User: The target is bacterial DNA-3-methyladenine glycosylase: MPEETSKQWEAAERVSGDPFREWYSKEIWGQRATDDDALFEVMSLQVFQAGLTWRMVLSRRDSFRAAFADWKIDAVAAMGPPDIERLREDPGIIRNRQKIQAVITNAGIVQGLRSEHGGFCDWFYETLPGTDYPSLLKELRATFKFMGPEISRMWLMASGRITREEGDKYDPAG

The starting minibinder is: SELAALAELLGLDEEELEAYLRENGYASPRDYVRRNKHAFDPFEEMEDELDEETREAFEVERAMQ

Here is the predicted structure of the unmutated complex.
Amino acid sequence: MPEETSKQWEAAERVSGDPFREWYSKEIWGQRATDDDALFEVMSLQVFQAGLTWRMVLSRRDSFRAAFADWKIDAVAAMGPPDIERLREDPGIIRNRQKIQAVITNAGIVQGLRSEHGGFCDWFYETLPGTDYPSLLKELRATFKFMGPEISRMWLMASGRITREEGDKYDPAG
Amino acid sequence: SELAALAELLGLDEEELEAYLRENGYASPRDYVRRNKHAFDPFEEMEDELDEETREAFEVERAMQ
Repeated sequence: MPEETSKQWEAAERVSGDPFREWYSKEIWGQRATDDDALFEVMSLQVFQAGLTWRMVLSRRDSFRAAFADWKIDAVAAMGPPDIERLREDPGIIRNRQKIQAVITNAGIVQGLRSEHGGFCDWFYETLPGTDYPSLLKELRATFKFMGPEISRMWLMASGRITREEGDKYDPAG
Repeated sequence: SELAALAELLGLDEEELEAYLRENGYASPRDYVRRNKHAFDPFEEMEDELDEETREAFEVERAMQ
């Protein structure tokens, strides 16, 4: 994925002309989220990005927001089979059933984390131990659906939970 | 078909998948799978829930590391 590596994202900031990539680079990437729904949006878009390009996913940001109730965690967690059927037929989003199901399941998991720890951001930034990618990956895979090594690495960097330098050590493309 | 199976796996229709493969320089669905072995860890959890045709294609390409 030549356009999707962490090194590419730094270079892409200098060649901006795409408003969605510009939004992501200026307002999201590398920055601590202060809103649980915003953190959940980034996590969920990262799930949808698996096997695709960020350009494809980010260009659909507004469609994703409309489809998933503005990424309000409680609204997504309440989605069920009729919503999944609707979402699988929405041409504005990525219509993979397993990714849709994973995101809905993860919203419910996040509700539990909010209840136990006072917030999703509180858990993610303050309670979840460690600053090294391997330790964090282990915890994320134990906690969420669809959080594989590459998805987790990219999300941890994008959310500012680990440094780009730490994430780059584990980039499978070298 | 391999195109249909990959489209289902990625959550695209076949037209979108064809455009995606072309725009990103993939010669075929098999070329995509071969070149994206590192990104397939997220699909590991999905293997048991895929339809039989898709699962078989995914397993063959994965085994050919």

Expert: All structures and outcomes here are computed predictions, and real binding may differ.

User: Would the binder edits L10Y, Y32L and E45W, in helices 1, 3 and 4, be expected to raise or lower binding?

Expert: The starting design has no reliable placement on the target, so its contacts are unknown. The edits likely leave predicted binding about unchanged. The mutant cannot be placed either, and the start remains the parent.

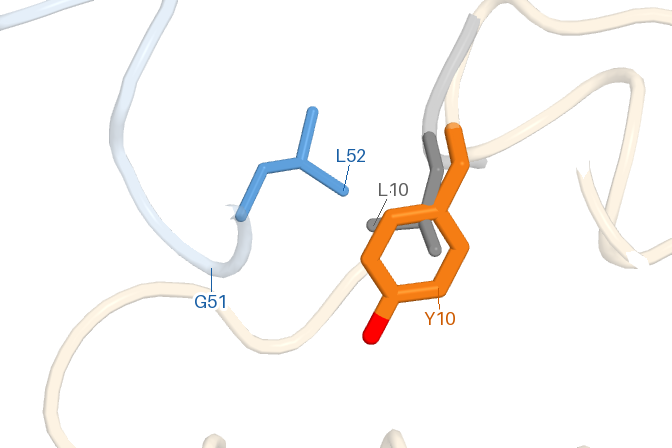
L10Y near target G51 and L52, with the old side chain gray, the new one orange and target residues blue. Here and below, any dashes link polar atoms that lie close in one sampled model; only those that persist from model to model count as bonds in the text.

User: Is predicted binding gained or reduced with D13Y in a loop and Y20F in helix 2?

Expert: Neither old residue has known contacts. Predicted binding is gained, by a large margin. In a now defined pose, Y13 rests on target P91 and R95, and F20 on target L52, T53 and M56. Losing the hydroxyl plausibly suits that largely nonpolar patch, though neither edit is isolated. This mutant becomes the parent.

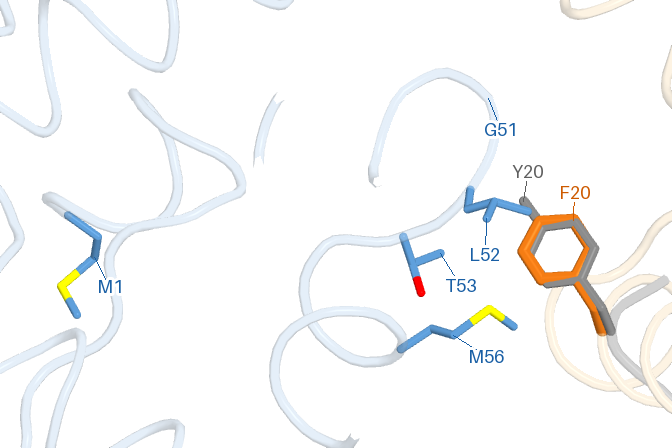
Y20F near target L52, T53 and M56.

User: Is L10A with F20I modelled as affinity-enhancing, affinity-reducing or neutral?

Expert: Both old residues touch target L52, and F20 also meets T53 and M56. The pair is predicted to be strongly affinity-reducing. No dependable pose remains, perhaps because the smaller side chains leave this patch poorly covered.

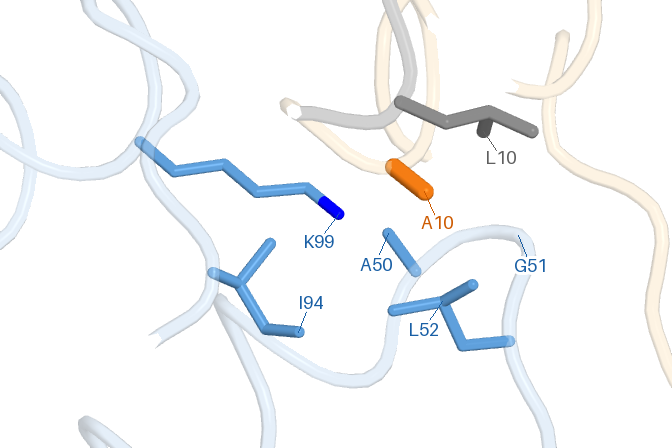
L10A near target G51, L52 and I94.

User: Would the L9M, L10F, D51E mutant be expected to bind less well than the parent?

Expert: L9's backbone hydrogen-bonds to target N96, L10 touches target L52, and loop residue D51 forms a salt bridge with target R97. Yes, it is predicted to bind far less well. M9 keeps the bond and F10 meets target G51 and L52, but E51 loses the bridge, possibly because it is too long. Contacts also change elsewhere, so the cause is uncertain.

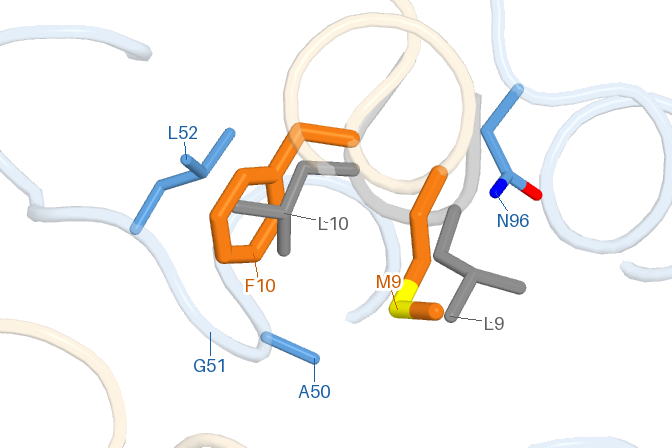
L10F and L9M near target G51, L52 and N96.

User: Should L10K with Y13N be considered a downgrade?

Expert: L10 lies against target L52, and Y13 against target P91 and R95. Yes, a large predicted downgrade. K10 only grazes target L52, I94 and N96, and N13 only grazes R95. These polar replacements probably supply too little nonpolar packing.

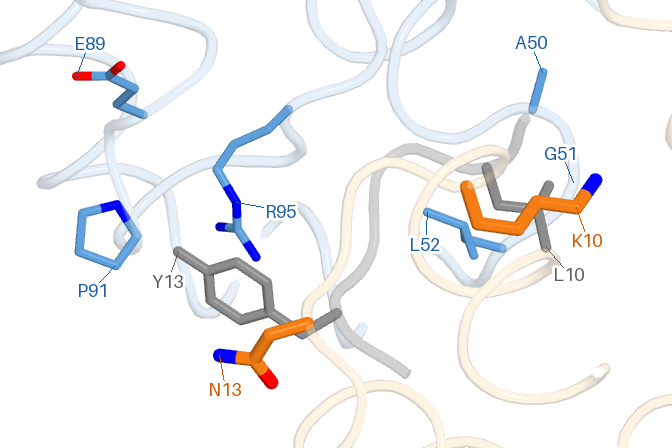
L10K and Y13N near target L52, P91 and R95.

User: Would Y13V with Y32L be expected to raise or lower binding?

Expert: Y13 covers target P91 and R95, while Y32 hydrogen-bonds to the backbone of target G51. The edits lower predicted binding sharply, and the pose becomes uncertain. Valine lacks the ring's reach and leucine lacks the hydroxyl, so either could contribute.

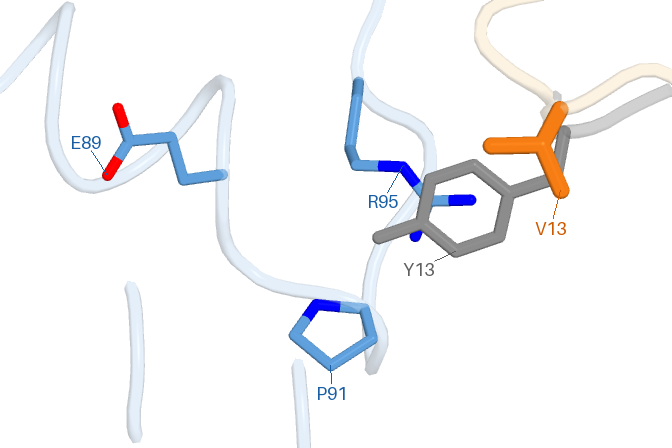
Y13V near target E89, P91 and R95.

User: Is computed binding gained or reduced with P29V in helix 3, plus K37P and L50W in loops?

Expert: P29 and K37 make no lasting target contact, while L50 touches target Q98. The model predicts a large gain. W50 also lies on Q98, and V29 and P37 stay off the interface. Elsewhere, binder L12 gains target M56, and binder F43 gains target N96 and F146. The broad indole may cover Q98 better, or the proline changes may adjust the backbone. All three edits enter the parent.

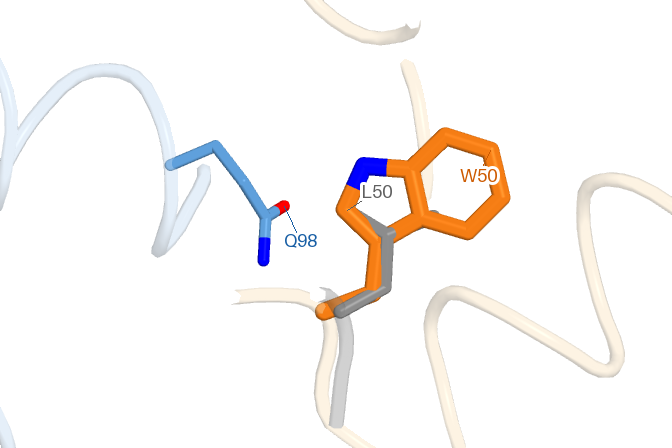
L50W beside target Q98.

User: How would you classify the predicted affinity effect of L12Y with Y13M?

Expert: Loop residue L12 contacts target L52 and M56, and Y13 contacts target P91 and R95. The mutant is modelled as strongly affinity-reducing. It has no trustworthy placement. Tyrosine may crowd position 12, and flexible methionine may poorly replace a flat ring.

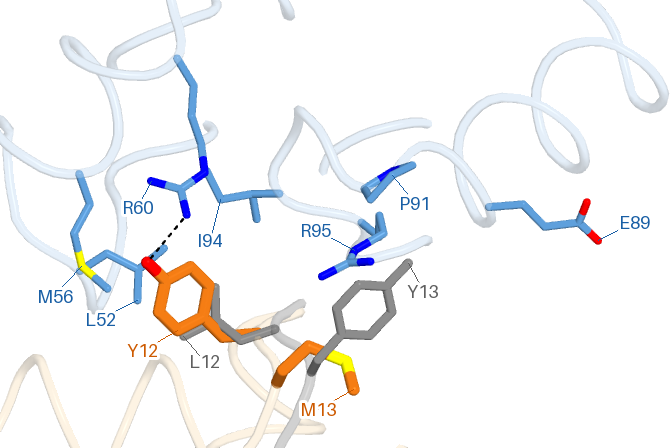
L12Y and Y13M near target L52, M56, P91 and R95.

User: Is the Y13D, E45Y, W50L mutant predicted to bind less well than the parent?

Expert: Y13 sits on target P91 and R95, E45 pairs with target R141, and W50 leans on target Q98. Yes, far less well, the model suggests. The pose shifts, and Y45 meets target Q98 and F146, with a backbone hydrogen bond to the latter. D13 hardly reaches R95 and L50 has no stable contact. The new contacts apparently cannot offset the lost rings and salt bridge.

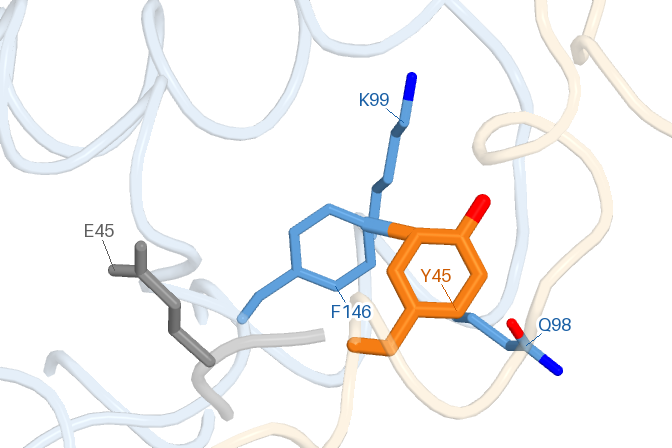
E45Y near target Q98, K99 and F146, with the old binder laid onto the new pose.

User: Is the Y13I, N24L, T54Q mutant a downgrade?

Expert: Besides Y13's contacts with target P91 and R95, N24 in helix 2 brushes target T53, and T54 in helix 5 hydrogen-bonds to target Q98. Yes, a steep computed downgrade. With no clear pose, contacts cannot explain it, though losing the ring or the hydrogen bond could matter.

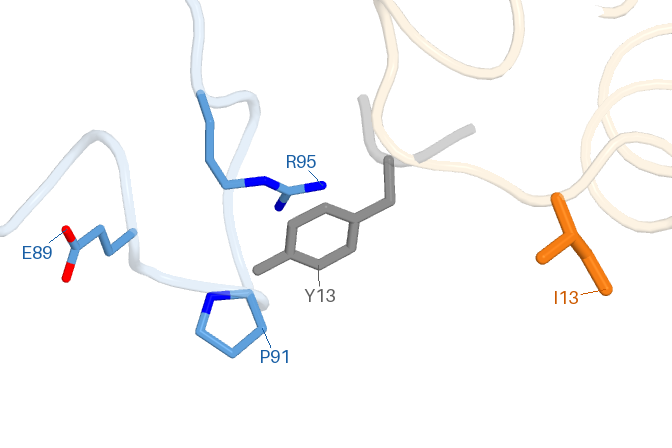
Y13I near target P91 and R95, with the mutant laid onto the parent's pose.

User: Would E8Q with E49G be expected to raise or lower binding?

Expert: E8 in helix 1 forms a salt bridge with target R88, as E49 in helix 4 does with target K145. Expected binding is much lower. Q8 only skims target N96, G49 skims target R97 and Q98, and binder E53 also loses its bridge to R88. These basic target residues probably favor negatively charged partners.

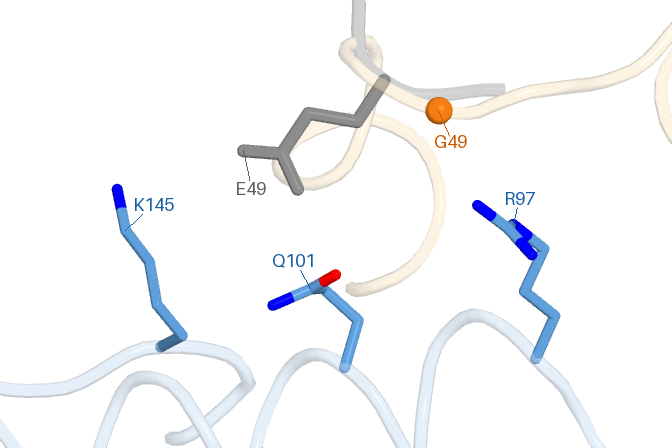
E49G near target R97, Q101 and K145.

User: Is modelled binding gained or reduced with L3R, Y13D and F43Y?

Expert: L3 in helix 1 has no persistent contact, Y13 covers target P91 and R95, and F43 in helix 4 nestles among target N96, Q98, K99 and F146. Predicted binding is greatly reduced. R3 stays off the target and D13 scarcely meets R95. Y43 hydrogen-bonds to N96 and keeps F146, but gives up Q98 and K99. Lost packing at either aromatic position could be responsible.

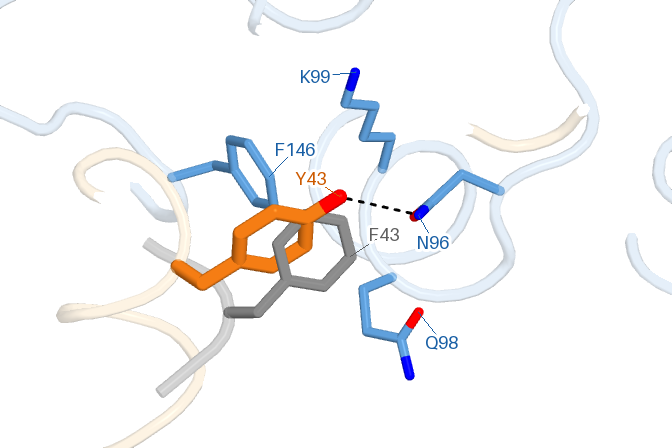
F43Y near target N96, Q98, K99 and F146.

User: Classify the predicted effect of E16D with F20S as affinity-enhancing, affinity-reducing or neutral.

Expert: In helix 2, E16 bridges to target R60 and R95, and F20 covers target L52, T53 and M56. The prediction is strongly affinity-reducing. D16 only brushes R60, S20 brushes M56 and R60, and the binder shifts, bringing its A39 and F40 to target G51. Both replacements are probably too short to hold the helix in place.

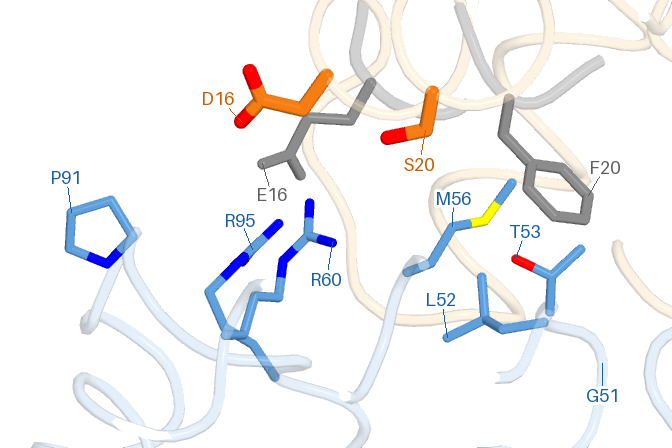
F20S and E16D near target L52, T53, M56, R60 and R95.

User: Is the L10V, F20L mutant predicted to bind less well?

Expert: In the parent, L10 touches target G51 and L52, and F20 touches target L52, T53 and M56. Yes, it is expected to bind much less well. V10 keeps its partners and adds a backbone hydrogen bond to target K99, but L20 retains only M56. The pose moves, and binder Y13 leaves target P91. Shape seems to matter here as well as hydrophobicity.

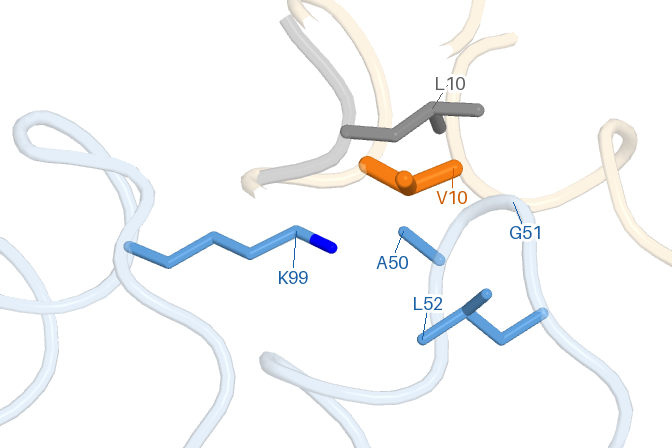
L10V near target G51, L52 and K99.

User: Should Y13D with D51P count as a downgrade?

Expert: Y13 rests on target P91 and R95, and D51 pairs with target R97. Yes, a large modelled downgrade. D13 makes only glancing contact with R95, P51 has no stable partner, and binder E8 and E53 both let go of target R88. Lost packing and charge pairing probably both contribute.

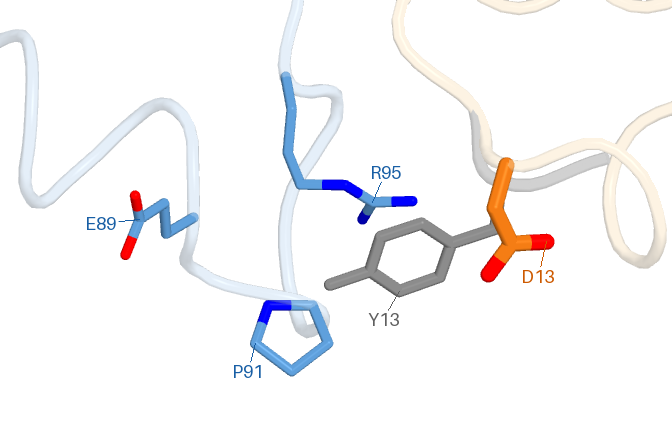
Y13D near target E89, P91 and R95.

User: Would G11A with Y13D be expected to raise or lower binding?

Expert: Loop residue G11 shares a backbone hydrogen bond with target R95, while Y13 lies on target P91 and R95. Predicted binding is far lower. A11 presses against target R95 and N96 without that bond, D13 disengages, and binder E8 loses target R88. The loop may need glycine's flexibility, but losing the tyrosine could be explanation enough.

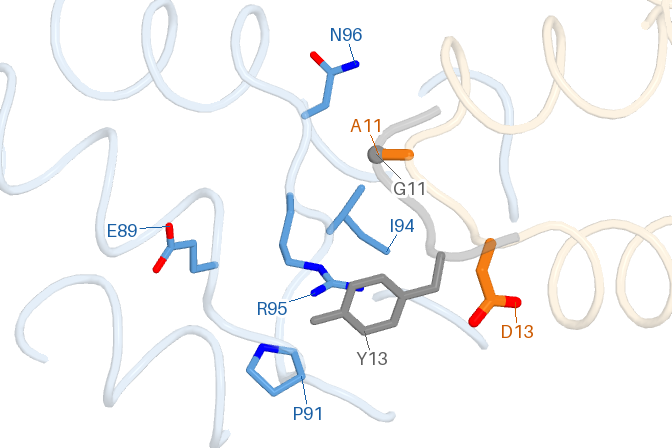
G11A and Y13D near target P91, R95 and N96.

User: Which design is best overall, and what does this target want?

Expert: The best carries D13Y, Y20F, P29V, K37P and L50W, and is predicted to bind far better than the start, with a confidently modelled interface: SELAALAELLGLYEEELEAFLRENGYASVRDYVRRNPHAFDPFEEMEDEWDEETREAFEVERAMQ

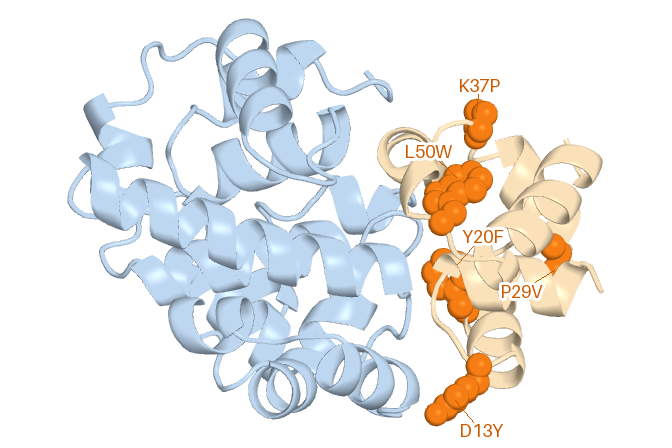
The final complex, with the target pale blue, the binder pale orange and side chains that differ from the start as orange spheres.

The predictions favor aromatic rings on the binder: Y13 on target P91 and R95, F20 on target L52, T53 and M56, F43 against target N96 and F146, and W50 on target Q98. Binder L10 and L12 complete the packing around target L52.

They also favor acidic partners for the target's basic residues: binder E8 and E53 for R88, E16 for R60 and R95, E45 for R141, E49 for K145, and D51 for R97. Binder L9, G11, Y32 and T54 add hydrogen bonds.

Because the edits come in groups, each position's role is an inference. Still, the predictions argue against removing the rings at 13 and 20, neutralizing or resizing the bridging acids, or assuming that one hydrophobic side chain can stand in for another.